# Side-chain swaps in a nanobody against a Knr4/Smi1-like protein

The target was a bacterial Knr4/Smi1-like domain-containing protein.

Target sequence: MKNYLLDEGLFQYPESFKKLIELNLVDFDCWYLLDSEWALSLYEGLQERYPTRKLIPFAKRGDCDDTACFEIGKGNKVQLIHDFATEGWEQRKEFNDFWEWVEYAVKCMIEYNKEDGIE

Starting nanobody, numbered sequentially along the chain: EVQLVESGGGLVQPGGSLRLSCAASGYTVSDYYNGWYRQAPGKGREFVAAISRRSRTNYADSVKGRFTISRDNSKNTVYLQMNSLRAEDTAVYYCAALNPRGSPNYYWGQGTQVTVSS

Predicted starting complex, target first:
């Protein structure tokens, strides 16, 4: 059973995130929730590339380096980060909470599949 | 057991072309996300191009229209066709394979040098 929490004092995950894990809703085709090993690796990279931010990654797109993160100091908001961008140019989008990001991820999945002819 | 073997790097004049290849073994390229990244001297590694399991492609804005990622499933190989090369494209180019459910999740090649200089 994979663990999806980096926790150990780094961040308190919202109950909505834990709910998705409980439901095993971790694969949205082009968005994937990060297990703890993958999340730790990305966390370390994000700290190196964006040292003035405390980004806690929880999901990644498979077809580019867009990474969904919680951020310490920003409450329940979700930051969409284009990882490997020049520092100061990484921010793509901000969501009010995890559920809003989930809606976005599902919409991406639907649009992606419709464009491939899957109705 | 997964191996990514890169080839095709070299020295080229501005405006020239190169084709990079990434021969994969230990996995089937169509089952994974595959991509190319690059790292210029003194810079962080940056995204260049990716191809999804359903052959959808994405490119960094800096290379759109000049670079093309492709996959030949019969040869288990991913390519990066680089046209209209510029000095700014000088970098070590890495191929990568992403397995969202793997451990590790990324497999990386050792990189191949591309140098664009007159």
């Amino acid at each position: 059973m994979k663990n999806y929490l980096l926790d150990e004092g780094l961040f308190q995950y919202p109950e909505s995130f834990k709910k998705l894990i409980e439901l095993n809703l971790v694969d949205f085709d082009c968005w994937y929730l990060l297990d703890s090993e993958w999340a730790l690796s990305l966390y370390e990279g994000l700290q190196e590339r964006y040292p003035t931010r405390k980004l806690i990654p929880f999901a990644k797109r498979g077809d580019c380096d867009d990474t969904a993160c919680f951020e310490i100091g920003k409450g329940n908001k979700v930051q969409l980060i284009h990882d490997f961008a020049t520092e100061g140019w990484e921010q793509r989008k901000e969501f009010n909470d995890f559920w809003e990001w989930v809606e976005y991820a599902v919409k991406c999945m639907i649009e992606y599949n419709k464009e491939d002819g899957i109705e | 057991e997964v191996q990514l073997v890169e080839s095709g790097g070299g020295l080229v004049q501005p405006g020239g072309s190169l084709r990079l290849s990434c021969a994969a073994s230990g996995y089937t390229v169509s089952d994974y996300y595959n991509g190319w990244y690059r790292q210029a001297p003194g810079k962080g590694r940056e995204f260049v191009a990716a191809i999804s399991r359903r052959s959808r492609t994405n490119y960094a804005d800096s290379v759109k229209g000049r670079f093309t990622i492709s996959r030949d499933n019969s040869k288990n190989t991913v390519y990066l066709q680089m046209n209209s090369l510029r000095a700014e494209d000088t970098a070590v180019y890495y191929c990568a394979a992403l397995n969202p459910r793997g451990s590790p999740n990324y497999y990386w090649g050792q990189g191949t040098q591309v140098t664009v200089s007159s």

All structures and binding outcomes here are predictions drawn from a modeled interface, not measurements.

## Variant 1: R to G at position 54

This CDR2 swap was predicted to be beneficial, and the variant replaced the starting design as the parent, the best design so far. Binder R54 had formed salt bridges with target D29 and D116 and a hydrogen bond to target N113. Glycine only grazed D116, but neighboring binder S55 now hydrogen bonded to that aspartate. Removing a large side chain may have let the loop settle differently, offsetting the lost charge pairs.

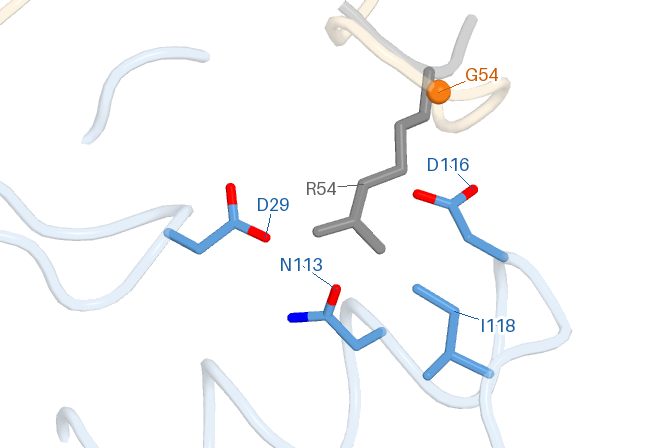
R to G at position 54, with the old side chain in gray, the new residue in orange and target D29, N113, D116 and I118 in blue. Each close-up shows one of several predicted models, with close polar atoms joined by dashes; the discussion ignores those that don't recur across predictions.

## Variant 2: R to K at position 56 and L to F at position 98

Together these swaps were predicted to be deleterious, so the parent stayed. Binder K56 preserved arginine's contacts with target Y112, E115 and D116. In CDR3, F98 still lay against target W38 and G62 and also reached Y32. However, binder S55 lost a hydrogen bond to target D116, and binder P100 left target W38. These indirect losses may explain the cost, which could not be assigned to either swap.

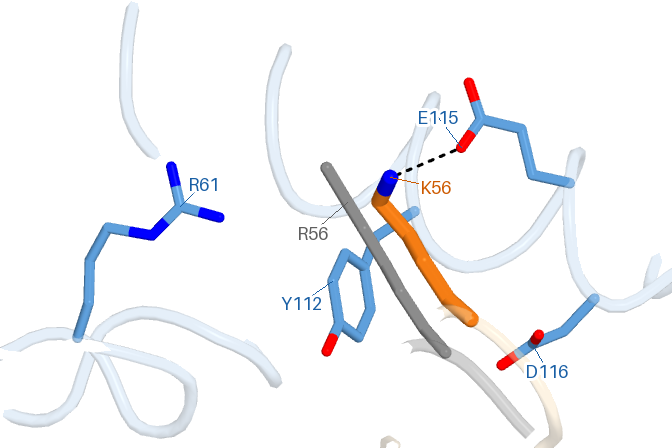
R to K at position 56, beside target R61, Y112, E115 and D116.

## Variant 3: Y to R at position 33

The prediction for this CDR1 swap was strongly deleterious. Binder Y33 had rested against target Y32, G62 and D63 while hydrogen bonding to Y32. Arginine also bonded to Y32, but reached toward target D29 and Y112, and the nanobody shifted. Binder S55 lost its bonds to target D116, and binder E46 approached the like-charged target D65. A new salt bridge to D29 apparently could not repay the lost ring packing and the displacement.

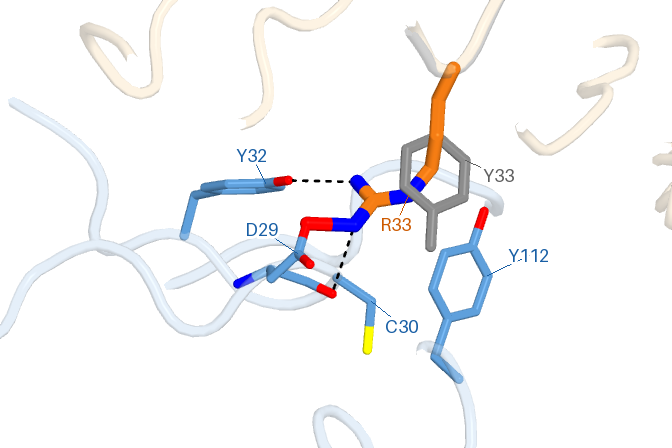
Y to R at position 33, with the parent laid onto the new pose, near target D29, C30, Y32 and Y112.

## Variant 4: Y to E at position 33 and G to S at position 102

This pair was predicted to be strongly deleterious, and the nanobody could not be placed reliably. Glutamate removed the ring of binder Y33 and would have put a negative charge near target D63, a plausible source of repulsion. Binder G102 had only brushed target K2, but its replacement may have contributed too.

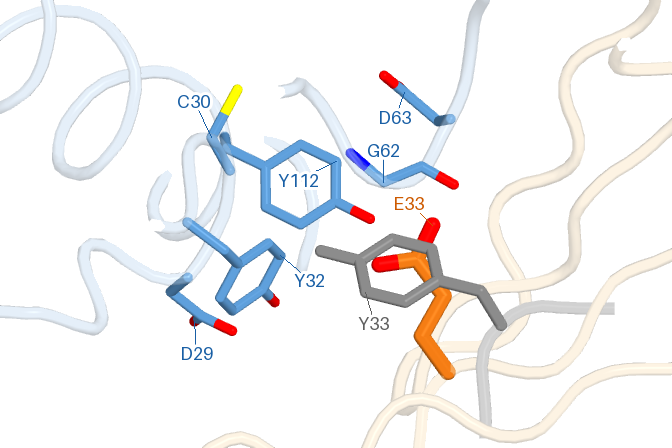
Y to E at position 33, with target D29, C30, Y32, G62, D63 and Y112.

## Variant 5: R to V at position 53 and R to Y at position 56

A strongly deleterious effect was predicted for these CDR2 swaps. In the parent, binder R53 paired with target D29 and binder R56 with target E115. Removing both positive charges opposite an acidic surface may have left the loop poorly anchored. The model gave no dependable arrangement from which to read new contacts.

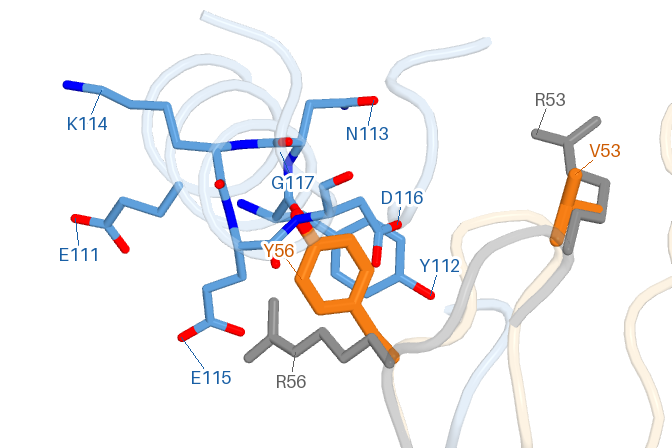
R to Y at position 56 and R to V at position 53, laid onto the parent's pose beside target residues E111 through G117.

## Variant 6: L to N at position 98

On its own, this swap was predicted to be strongly deleterious. Binder L98 had nestled against target W38 and G62, whereas the variant's placement was uncertain. Asparagine is close to leucine in size, but its amide is costly to bury without hydrogen-bond partners. The result suggested that this site needed a nonpolar side chain.

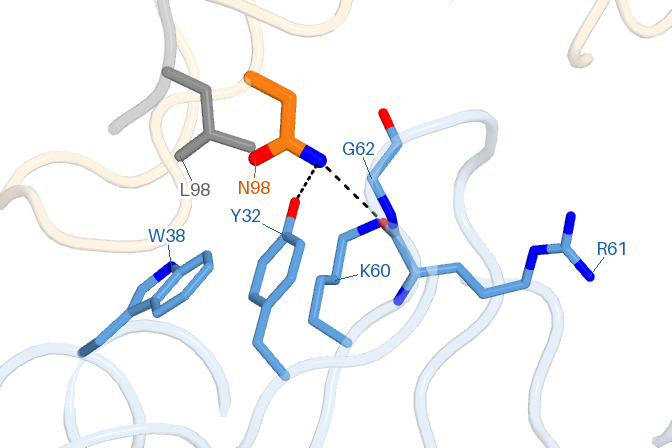
L to N at position 98, among target Y32, W38, K60, R61 and G62.

## Variant 7: R to S at position 53

Serine here was predicted to be strongly deleterious. Binder R53 had supplied a salt bridge to target D29 and a hydrogen bond to target Y32, and without it no trustworthy complex emerged. Serine is short and uncharged, so this particular parent may have depended on arginine's reach and charge.

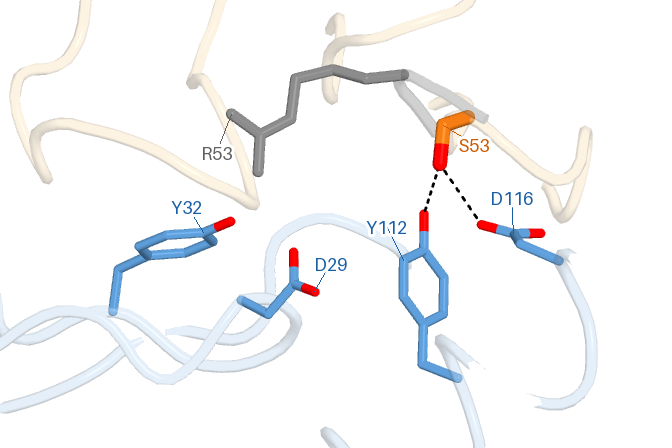
R to S at position 53, with target D29, Y32, Y112 and D116.

## Variant 8: G to R at position 54 and G to P at position 102

Replacing both glycines was predicted to be strongly deleterious, leaving variant 1 as the parent. Binder G54 and G102 had made only glancing contact with target D116 and K2, respectively, and the variant had no well-defined placement. Since the starting design had accommodated R54, proline's restriction of the CDR3 backbone was a plausible contributor, though it was not tested alone.

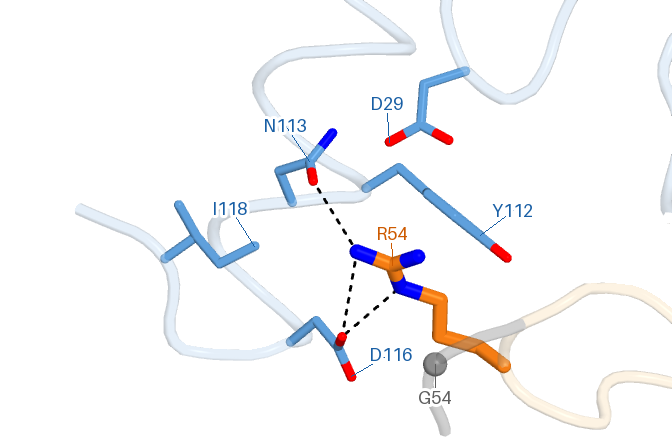
G to R at position 54, near target D29, Y112, N113, D116 and I118.

## Variant 9: P to A at position 100

This CDR3 swap was predicted to be deleterious. Binder P100 had pressed against target Y32 and W38, while alanine held no lasting contact. The nanobody moved, and binder Y33 lost its hold on target Y32. A methyl group was probably too small to span the aromatic patch, and the loop may also have missed proline's rigidity.

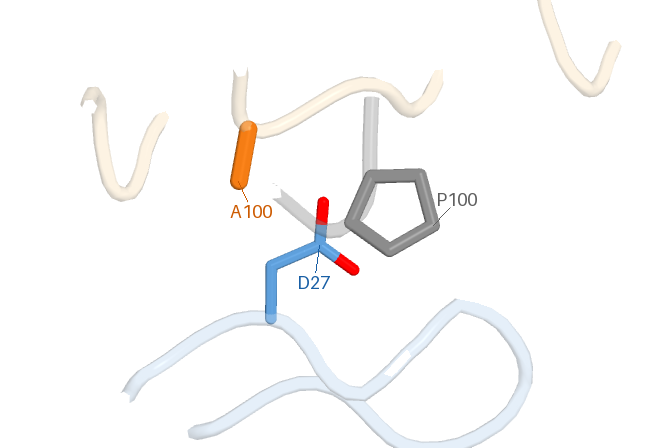
P to A at position 100, with the parent laid onto the new pose and target D27 drawn.

## Variant 10: L to F at position 98 and G to Y at position 102

The combination was predicted to be beneficial, and both swaps entered the parent. Binder F98 retained leucine's contacts with target W38 and G62, while binder Y102 found no consistent partner. Binder P104 gained contact with W38, and binder R56 traded target E115 for D29, moving away from the like-charged target R61. The gain may therefore have been indirect. F98 had also appeared in the deleterious variant 2, and neither swap could be credited alone.

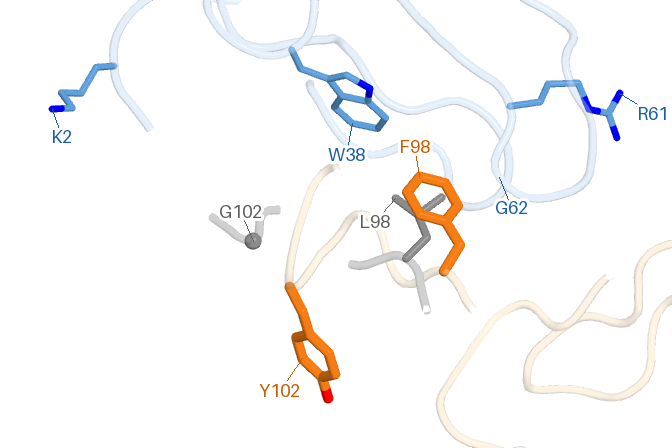
L to F at position 98 and G to Y at position 102, with target K2, W38, R61 and G62.

## Variant 11: R to I at position 53

Isoleucine was predicted to be beneficial and was carried forward. It gave up the salt bridge from binder R53 to target D29 and made no persistent contact itself. The nanobody repositioned: binder Y33 left target Y32 and G62 for C64, and binder framework residue Y37 gained packing and a hydrogen bond with target D65. The contrast with serine in variant 7 could reflect either the side chain or the changed parent, whose CDR3 may have supported another pose.

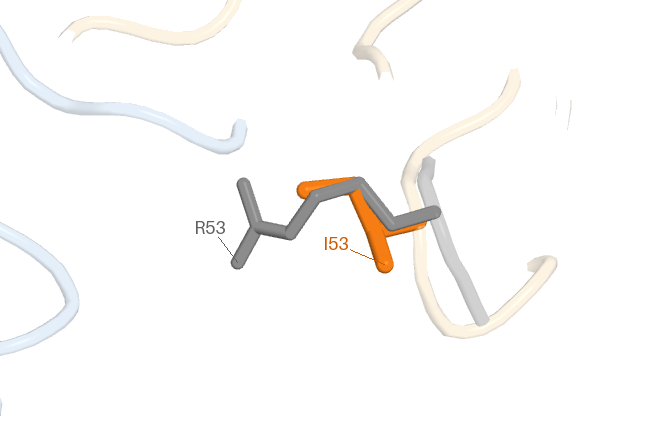
R to I at position 53, with the parent laid onto the new pose and no target residue near enough to draw.

## Variant 12: R to S at position 56

This swap was predicted to be neutral, and the parent was retained. Binder R56 had by now paired with target D63. Serine instead hydrogen bonded to target E115, D116 and the backbone of Y112. As the pose changed, binder Y33 regained target Y32 while binder Y37 lost target D65, so gains and losses seemed to cancel.

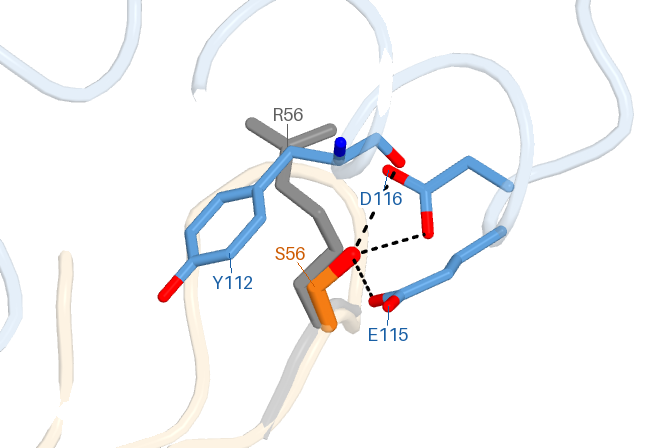
R to S at position 56, with the parent laid onto the new pose, beside target Y112, E115 and D116.

## Variant 13: R to Q at position 56

For glutamine, the prediction was deleterious. It exchanged the salt bridge to target D63 for contact with target Y112 and E115 and a hydrogen bond to D116. Meanwhile, binder N105 lost its bonds to target W38 and S41. Because uncharged serine had been tolerated, these CDR3 losses offered a likelier explanation than charge alone.

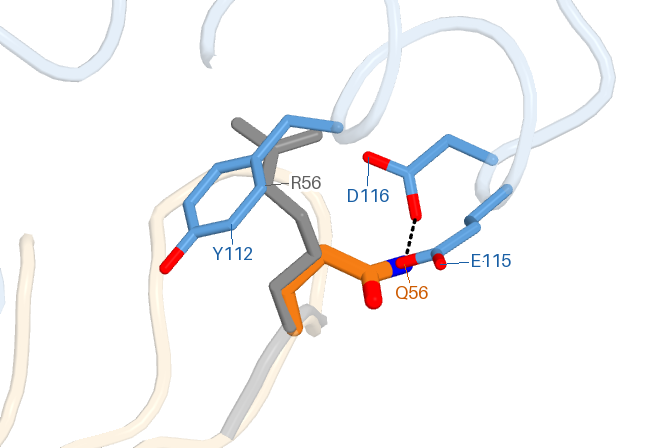
R to Q at position 56, with the parent laid onto the new pose, near target Y112, E115 and D116.

## Variant 14: Y to D at position 106

This CDR3 swap was predicted to be strongly deleterious. Binder Y106 had touched target W38, L42, K60 and F84 and hydrogen bonded to target D65. The variant could not be positioned with confidence. Aspartate probably failed to fill this largely nonpolar site while bringing a like charge toward D65.

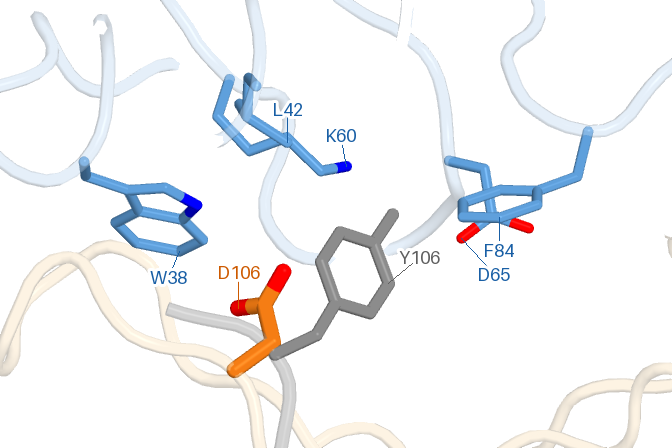
Y to D at position 106, laid onto the parent's pose among target W38, L42, K60, D65 and F84.

## Variant 15: Y to L at position 33

Leucine was predicted to be deleterious. Like tyrosine, it lay against target D63 and C64, so the local contacts did not explain the result. Farther away, binder R45 lost target F84 and binder N105 lost target W38. New contacts, including a hydrogen bond from binder R101 to target Y32, apparently did not compensate.

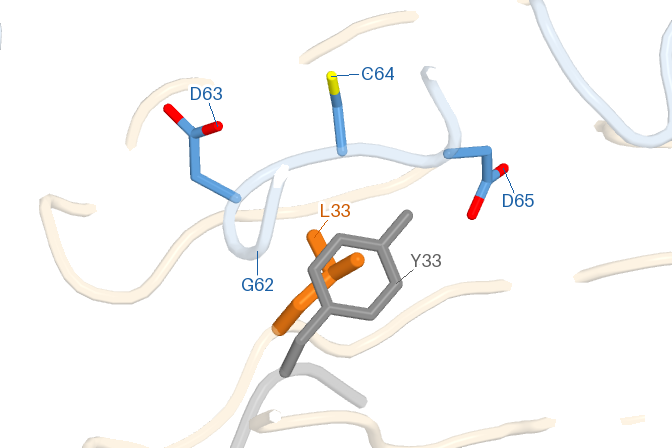
Y to L at position 33, against target G62, D63, C64 and D65.

## Variant 16: Y to T at position 33 and R to N at position 101

These swaps were jointly predicted to be strongly deleterious, so variant 11 remained the parent. No reliable complex was obtained. Threonine offered less surface than tyrosine to target D63 and C64, and asparagine could not reproduce the salt bridges from binder R101 to target D27 and D29. Either loss, or both, could have been responsible.

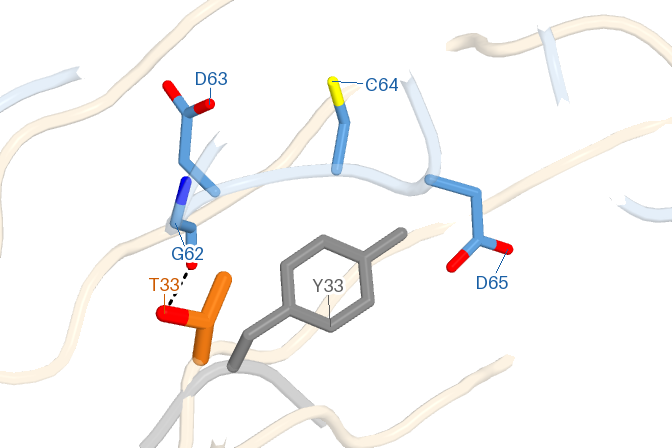
Y to T at position 33, beside target G62, D63, C64 and D65.

## Variant 17: G to R at position 54 and P to V at position 100

This pair was predicted to be beneficial, and both swaps were kept. Where glycine had lacked a stable contact, binder R54 hydrogen bonded to target Y112 and formed a salt bridge with target D116. Binder V100 maintained proline's packing against target Y32 and W38 and exchanged G62 for K60. Binder S103 and Y106 gained hydrogen bonds to target W38 and K60, respectively, although binder N105 let go of W38. Arginine may have suited this pose better than the starting one, but its effect was not separated from valine's.

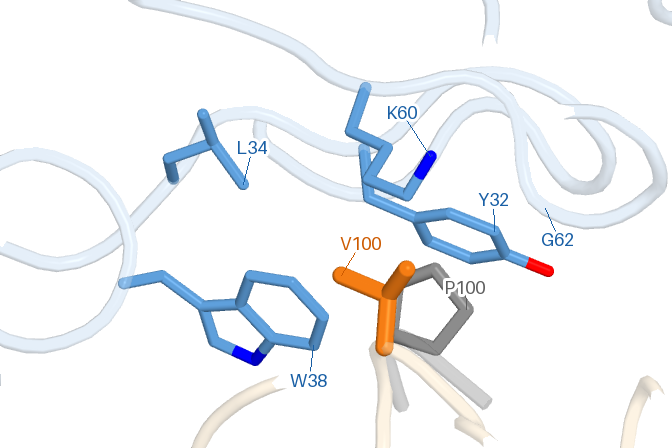
P to V at position 100, with target Y32, L34, W38, K60 and G62.

## The resulting design

Variant 17 was the best overall, with predicted binding far better than that of the start. It carried R to I at position 53, L to F at position 98, P to V at position 100 and G to Y at position 102. Position 54 had returned to arginine.

Final sequence: EVQLVESGGGLVQPGGSLRLSCAASGYTVSDYYNGWYRQAPGKGREFVAAISIRSRTNYADSVKGRFTISRDNSKNTVYLQMNSLRAEDTAVYYCAAFNVRYSPNYYWGQGTQVTVSS

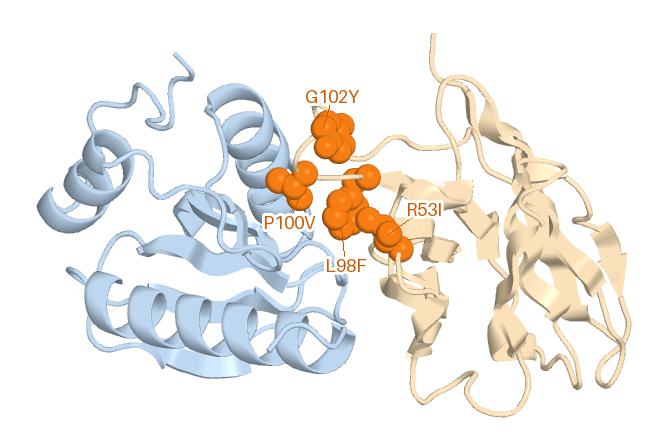
The whole final complex, with the target in pale blue, the binder in pale orange and side chains that differ from the start as orange spheres.

## What this target wants from a binder

The predictions favored nonpolar CDR3 side chains around target Y32, W38 and K60: leucine or phenylalanine at binder position 98, and proline or valine at 100. Tyrosine at binder position 106 combined broad packing with a hydrogen bond to target D65. At binder position 33, facing target D63 and C64, every variant without tyrosine fared worse. Binder framework residues Y37, R45, F47 and W108 gathered around target F84, though none was varied.

Opposite the acidic patches, the favored design placed arginines: binder R101 at target D27 and D29, binder R54 at target D116, and binder R56 at target E115. R101 was never swapped alone, and the CDR2 preferences appeared to depend on context. Position 56 tolerated serine, while positions 53 and 54 each shed arginine with a predicted benefit in one parent.

The predictions argued against asparagine at binder position 98, alanine at 100, aspartate at 106, glutamine at 56 and a charged residue at 33, as well as serine at 53 in the parent tested. Overall, they favored preserving the aromatic and nonpolar packing and reassessing each CDR2 salt bridge whenever the pose changed.